# Designing a nanobody against a DinB-like protein

The target was a DinB-like domain-containing protein from Christiangramia.

Target sequence: MKNRTENIIKSLSEVFEGEPWYGDSVMRKLENVPYVIGYKTCNPESHSAAQIVGHLIAWKTFAIEKLKCNDEFSIEIDTEKDWPDIKVHTQEEWEALKRKLVAAQSEIYKCLNKKEDDSYLEEKVNGKDYDFYSLLNGVIQHDIYHLGQIGLIESQLKKKEMNPGIFRD

Starting nanobody, numbered sequentially along the chain: EVQLQASGGGLVQAGGSLRLSCAASRSPLLFLQTGWYRQAPGKQRELVASIDLDGNTKYPDSVKGRFAISRDNAENTVYLQMNSLKPEDTAVYYCNTIGVTGKEFWGQGTQVTVSS

In silico complex, binder last:
């Protein structure tokens, strides 16, 4: 019986590429972010949409490695592994980054589809104080959290491009 | 769900060209693989072209060098360019995608008829 795993896949899919009740999925939003906005920041201390996508890939990769029992894999907060140095200077580089995000999501589904039942959900993630149920719920929440940030970045940068006199810097 | 619309079929003389289109309701970025298949009367459906998420293509020997698959993410469309058509290429052509979850989606067929 995999009822809990199937519900998690449904939630992951709805948030990432589906039609969530609250509006755009992650991929629907990213499809509408042009590359010229994707690499820009609203200020020097904030992350670009591209940097956020790299960050999402990193933590989906963490989930994948833990699901595959690769116990040596880790990500240290505020390091290059947490926030990869993302360089997007062309439309093709932006598209390639989005393809990496889709590939990471697909690999999560593959890992979950290989599970025989829900028992793994109560197992502790190696090196952490939480179980796989919490990890996967966290991946869903992480997508929603950063989707909101990407939406705000897009809105603010489009206003600067349409009304440059309003944003005096 | 994903909806696929195949078009561009028709009647063409041997040696001619056709371009099939598969319009999707979602960006091809969400497809791990898109493929074109064909089925002639009394025969099994066979793959004639595929393109994966990274852009890698595959073709069977029967069409290699004559058919080319490509995609246009801005138009949500995958194309099959068919050149040097032969009567043996006569079939109903179907497009198919494999979504990010592994689910398979099929379009309605479009008839291609190659006359001698």
């Amino acid at each position: 019986m995999k009822n809990r795993t199937e519900n998690i896949i449904k939630s992951l899919s709805e948030v990432f590429e589906g039609e969530p009740w609250y509006g755009d999925s992650v991929m629907r939003k990213l499809e509408n972010v042009p590359y010229v906005i994707g690499y820009k920041t609203c200020n020097p201390e904030s992350h670009s949409a591209a940097q956020i996508v790299g960050h999402l890939i990193a933590w989906k990769t963490f989930a994948i490695e833990k699901l595959k029992c690769n116990d040596e894999f880790s990500i240290e907060i505020d390091t290059e592994k947490d926030w990869p140095d993302i360089k997007v200077h062309t439309q093709e580089e932006w598209e390639a980054l989005k393809r990496k995000l889709v590939a990471a999501q697909s690999e999560i589904y593959k890992c979950l589809n290989k599970k025989e039942d829900d028992s793994y959900l109560e197992e502790k993630v190696n090196g952490k104080d939480y179980d796989f149920y919490s990890l996967l719920n966290g991946v869903i929440q992480h997508d929603i959290y950063h989707l909101g940030q990407i939406g705000l970045i897009e809105s603010q940068l489009k206003k600067k491009e349409m009304n440059p006199g309003i944003f005096r810097d | 769900e994903v909806q696929l619309q195949a078009s561009g079929g028709g009647l063409v003389q041997a040696g001619g060209s056709l371009r099939l289109s598969c319009a999707a309701s979602r960006s091809p970025l969400l497809f791990l693989q898109t493929g074109w298949y064909r089925q002639a009367p009394g025969k099994q459906r066979e793959l004639v072209a595929s393109i994966d998420l990274d852009g890698n293509t595959k073709y069977p020997d029967s069409v290699k060098g004559r058919f080319a698959i490509s995609r246009d993410n801005a138009e949500n469309t995958v194309y099959l360019q068919m050149n040097s058509l032969k009567p043996e290429d006569t079939a109903v052509y179907y497009c198919n995608t494999i979504g990010v979850t592994g689910k398979e989606f099929w379009g309605q067929g479009t008839q291609v008829t190659v006359s001698s």

All structures and binding outcomes described here were computed rather than measured.

## Round 1: L29R and G102N

Binder L29, in CDR1, lay against target M27, K98 and R99, while G102, in CDR3, had no lasting contact. The L29R/G102N variant was predicted to gain affinity for the target, and it became the parent sequence, the best design so far and the basis for further swaps.

R29 packed against target E31 and formed salt bridges with E31 and E95, despite the nearby positive charge of K98. N102 hydrogen-bonded to target S106, including its backbone, and binder D54 gained a salt bridge to target R99. These polar pairings probably explained the gain, though neither swap could be credited alone.

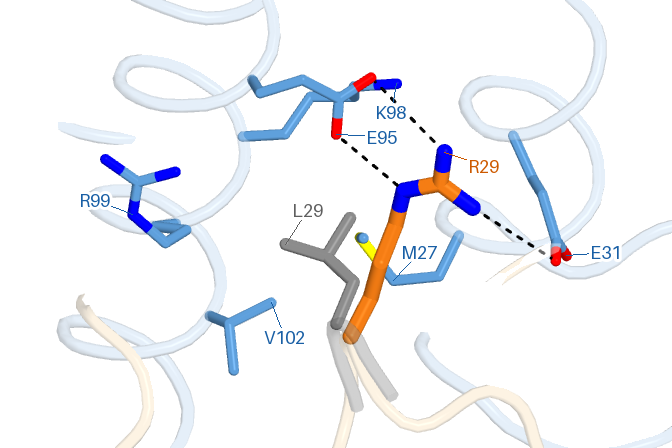
L29R near target M27, E31, E95 and K98, with the old side chain in gray, the new one in orange and target residues in blue. Only one of the repeated predictions is pictured each time, with dashes for its possible hydrogen bonds; the discussion ignores those that don't recur across predictions.

## Round 2: L53Y and N102G

Binder L53, in CDR2, rested on target R99, V102 and A103, and N102 held the hydrogen bonds to target S106. With L53Y and N102G in place, the binder was predicted to bind much more loosely, and both were discarded.

No reliable binding pose emerged. Tyrosine may have been too bulky for the leucine's site, while glycine removed the amide available for hydrogen bonding.

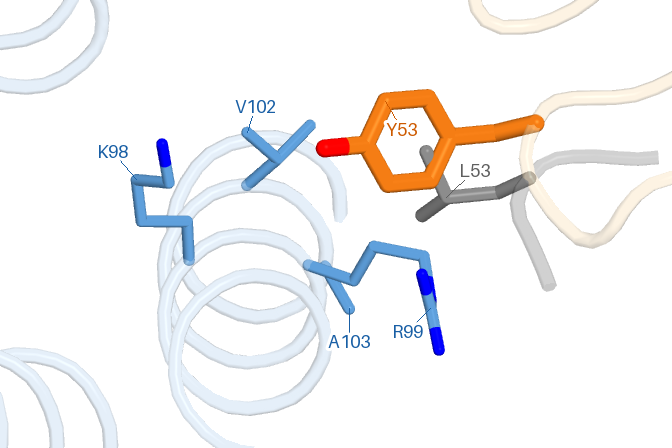
L53Y beside target R99, V102 and A103.

## Round 3: D54W and V100S

Binder D54, in CDR2, paired with target R99. V100, in CDR3, packed against target E17, V102, Q105, S106 and Y109, and its backbone hydrogen-bonded to S106. The modelled complex of the D54W/V100S variant was far weaker than that of the parent sequence, which was retained.

The binder could not be placed with confidence. Tryptophan could not form the salt bridge, and serine offered little nonpolar surface for packing. Either loss might have been responsible.

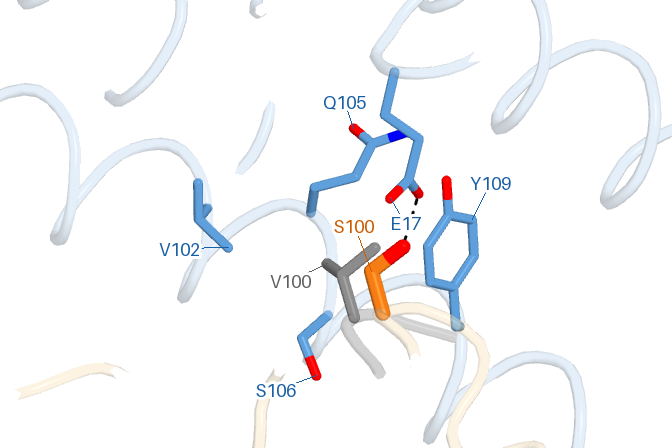
V100S among target E17, V102, Q105, S106 and Y109.

## Round 4: L32M

Binder L32, in CDR1, packed against target S106. The L32M variant was predicted to gain affinity and became the parent sequence.

M32 touched the same serine, so the contacts did not explain the improvement. The flexible, unbranched methionine may simply have fitted the surface more easily.

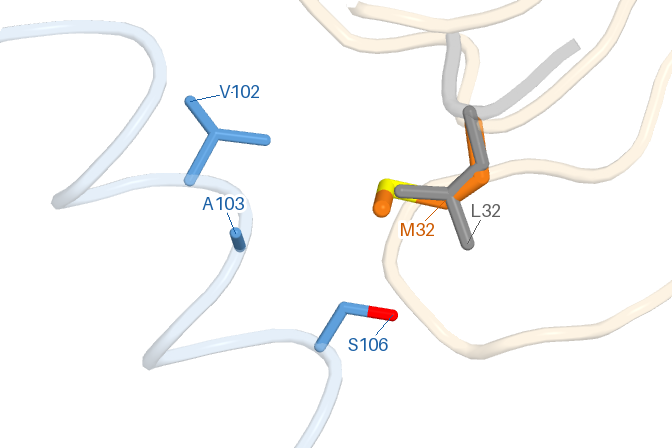
L32M near target V102, A103 and S106.

## Round 5: L30R

Binder L30, in CDR1, lay against target E17 and M27. Once L30R was introduced, the binder was expected to bind far more loosely, so leucine stayed.

The variant had no dependable pose. Although a neighbouring glutamate might seem to invite arginine, this partly nonpolar site probably suited a compact hydrophobic residue better than a long, charged one.

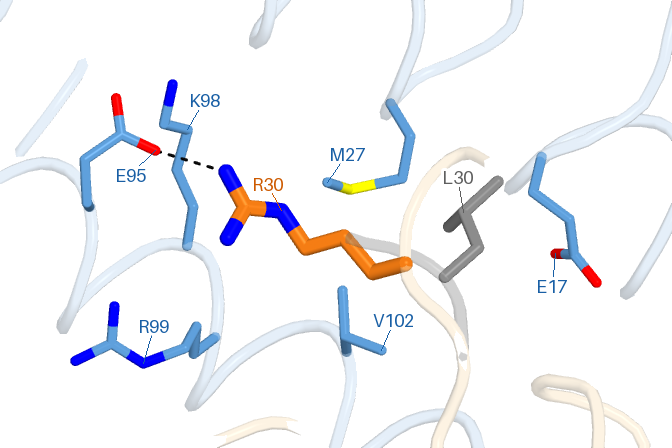
L30R with target E17, M27, K98, R99 and V102.

## Round 6: N102S

Binder N102 hydrogen-bonded to target S106 and, in the current parent sequence, also packed against K110. The complex with the N102S variant was predicted to be less tight, and the swap was dropped.

S102 only grazed target K110 and N113, and the hydrogen bonds to S106 were gone. Serine is polar, but it apparently lacked the reach and geometry of the asparagine amide.

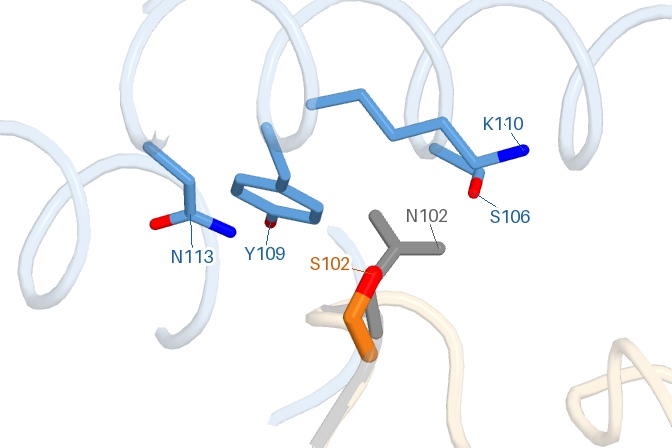
N102S near target S106, K110 and N113.

## Round 7: V100I and T101Q

Binder V100 sat among target E17, V102, Q105, S106 and Y109, and its CDR3 neighbour T101 rested on Y109. The V100I/T101Q variant was computed to have higher affinity, and both swaps entered the parent sequence.

I100 kept the valine's contacts, including the backbone hydrogen bond to target S106, and also reached target F16. Q101 stayed against target Y109 and added a hydrogen bond to S13. Each longer side chain thus found a new partner, and either or both may have helped.

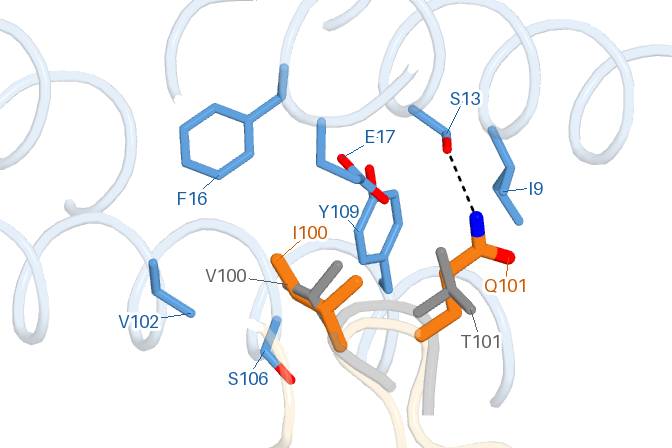
V100I and T101Q with target S13, F16, E17, V102, S106 and Y109.

## Round 8: S27P and D54K

Binder S27, in CDR1, only brushed target E31, whereas D54 formed the salt bridge to target R99. With S27P and D54K, predicted binding was much looser, and the parent sequence stood.

P27 remained marginal to target E31, and K54 scarcely met R99. Replacing an attractive charge pair with like charges was a plausible cause, although proline may also have strained CDR1.

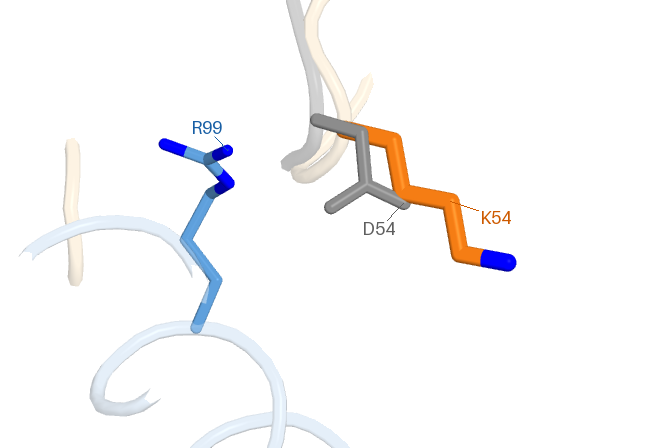
D54K beside target R99.

## Round 9: R29L and Q101T

Binder R29 paired with target E31 and E95, and Q101 contacted target S13 and Y109. The complex with the R29L/Q101T variant was modelled as far less tight than that of the parent sequence, so neither swap was kept.

No convincing pose was found. Both swaps restored starting residues, removing the groups that made the salt bridges and the hydrogen bond to target S13. The design may have come to depend on those interactions.

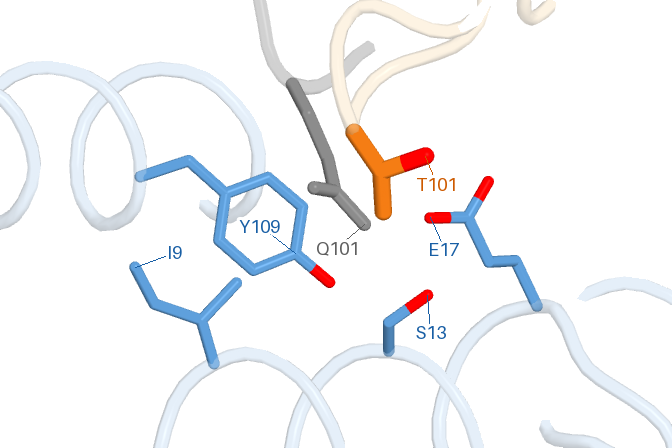
Q101T near target S13, E17 and Y109.

## Round 10: I100T and Q101L

Binder I100 filled the patch around target F16, V102 and Y109, while Q101 hydrogen-bonded to target S13. The I100T/Q101L variant was predicted to lose a great deal of affinity and was set aside.

Its position on the target was uncertain. The swaps put a smaller, polar residue at a packing site and a nonpolar one at a hydrogen-bonding site, so both were plausible mismatches.

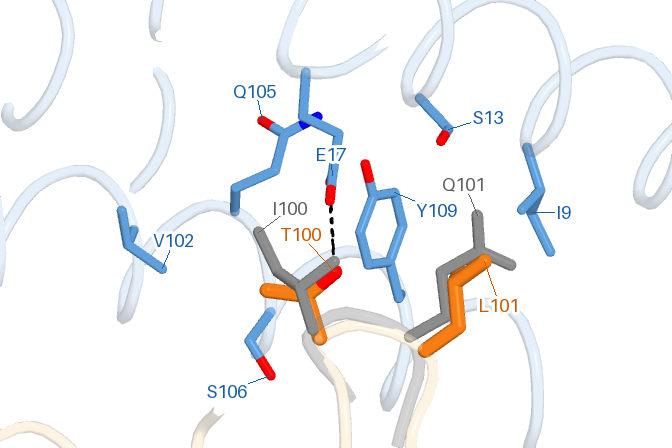
I100T and Q101L with target S13, E17, V102, S106 and Y109.

## Round 11: R29T and L30Y

Binder R29 bridged target E31 and E95, and L30 now packed against target E17 alone. Once R29T and L30Y were made, the binder was expected to bind more loosely, and the parent sequence was unchanged.

T29 made no persistent contact, while Y30 lay against target M27 and V102 instead of E17. The aromatic packing may have failed to repay the lost salt bridges, or may itself have been unfavorable.

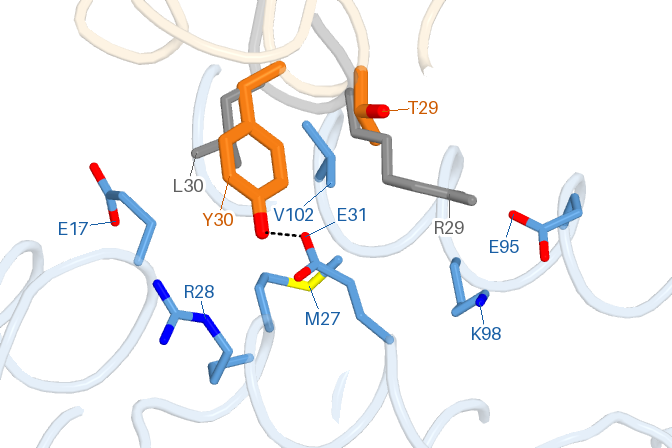
R29T and L30Y with target E17, M27, E31, E95 and V102.

## Round 12: S27D and Q101P

Binder S27 lay at the fringe of target E31, and Q101 engaged target S13 and Y109. The complex with the S27D/Q101P variant was predicted to be much weaker, and both swaps were rejected.

No trustworthy pose resulted. Aspartate could have been repelled by target E31, while proline removed the glutamine's amide and may have distorted CDR3.

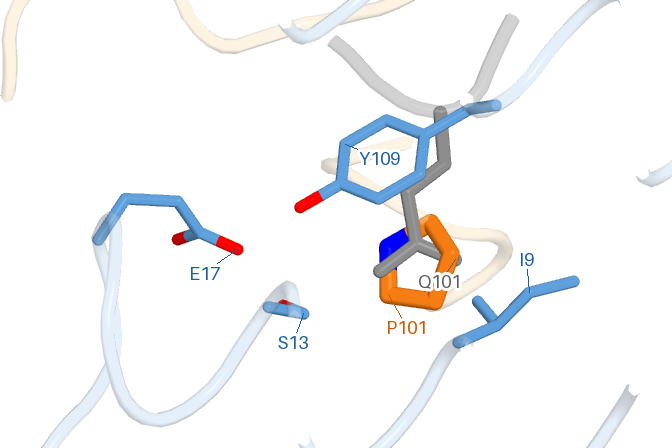
Q101P near target S13, E17 and Y109.

## Round 13: L30F and L53I

Binder L30 touched target E17, and L53 covered target R99, V102 and A103. The L30F/L53I variant was computed to lose affinity, so both leucines remained.

Like tyrosine before it, F30 contacted target M27 and V102 rather than E17. I53 kept target R99 and V102 but lost A103. Since both replacements were hydrophobic, shape probably mattered at one or both sites.

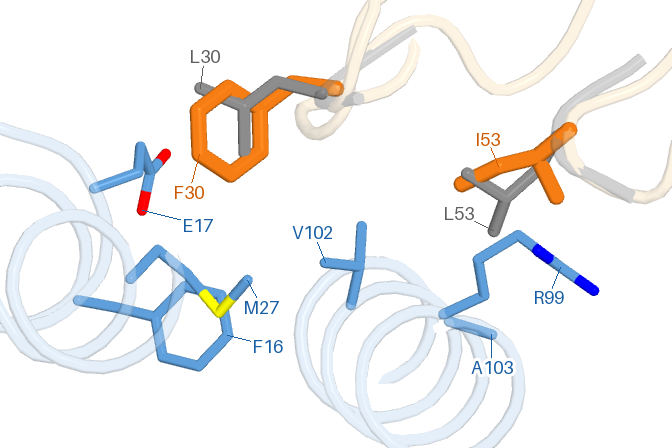
L30F and L53I with target E17, M27, R99, V102 and A103.

## Round 14: S27R

Binder S27 made only glancing contact with target E31. With S27R in place, the binder was predicted to bind more loosely, and serine was retained.

R27 packed against target E31 and formed a salt bridge with it, and binder L30 gained contact with target V102. However, binder R26 lost its hydrogen bond to the backbone of target E17. A shift in CDR1 may have cost more than the new salt bridge supplied, particularly as binder R29 already paired with that glutamate.

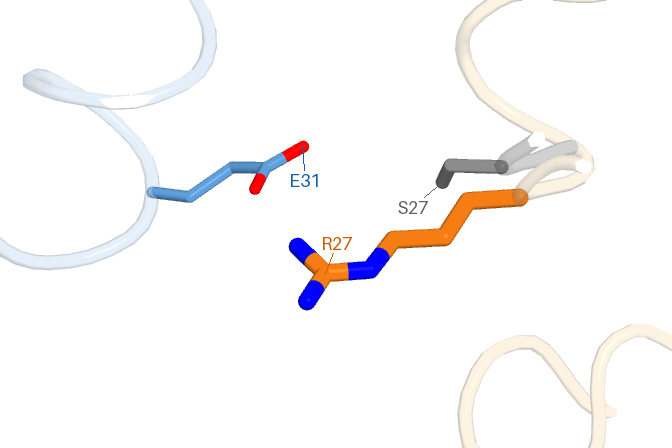
S27R beside target E31.

## Round 15: R29L and I100V

Binder R29 held target E31 and E95, and I100 reached target F16 within its wider patch. The modelled complex with the R29L/I100V variant was far less tight than that of the parent sequence, and neither swap was carried forward.

The binder again lacked a credible pose. R29L was shared with round 9, which cast suspicion on the lost salt bridges, but shortening residue 100 may also have contributed.

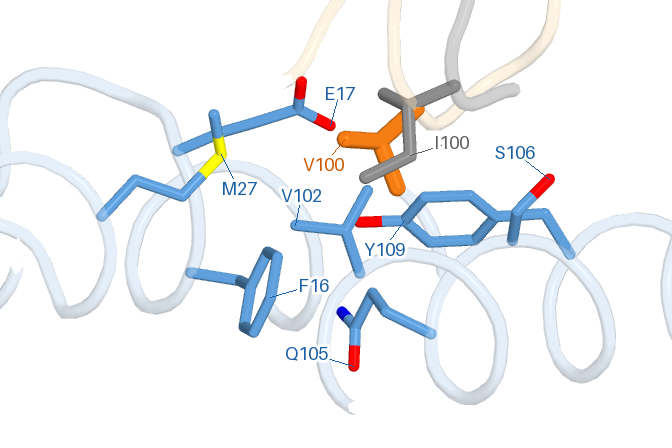
I100V among target F16, E17, V102, S106 and Y109.

## The final design

The best design was the one reached in round 7, carrying L29R, L32M, V100I, T101Q and G102N. It was predicted to bind far better than the starting nanobody, with a confidently modelled interface.

Final sequence: EVQLQASGGGLVQAGGSLRLSCAASRSPRLFMQTGWYRQAPGKQRELVASIDLDGNTKYPDSVKGRFAISRDNAENTVYLQMNSLKPEDTAVYYCNTIGIQNKEFWGQGTQVTVSS

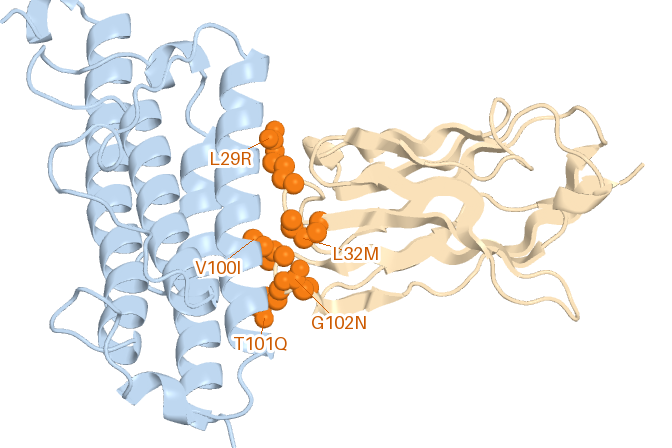
The final complex, with the target in pale blue, the binder in pale orange and side chains that differ from the start as orange spheres.

## What the predictions favored

The predictions favored a hydrophobic anchor with well-matched polar neighbours on this largely helical site. In CDR3, binder I100 packed against target F16, E17, V102, Q105, S106 and Y109. It was flanked on one side by residues with amide side chains: Q101 for target S13 and N102 for target S106.

In CDR1, the preferred arrangement had R29 facing target E31 and E95, R26 bonded to the backbone of target E17, a small serine at 27, leucine at 30 and methionine at 32. In CDR2, it had L53 against target R99, V102 and A103, with the acidic D54 paired to R99.

The clearest things to avoid, each tested alone, were arginine at binder 27 or 30 and serine at 102. Paired swaps argued less directly against aromatics at 30 or 53, smaller or polar residues at 100, and loss of the charges at 29 and 54 or the amide at 101. A new contact did not guarantee better predicted binding when an existing one was lost along the way.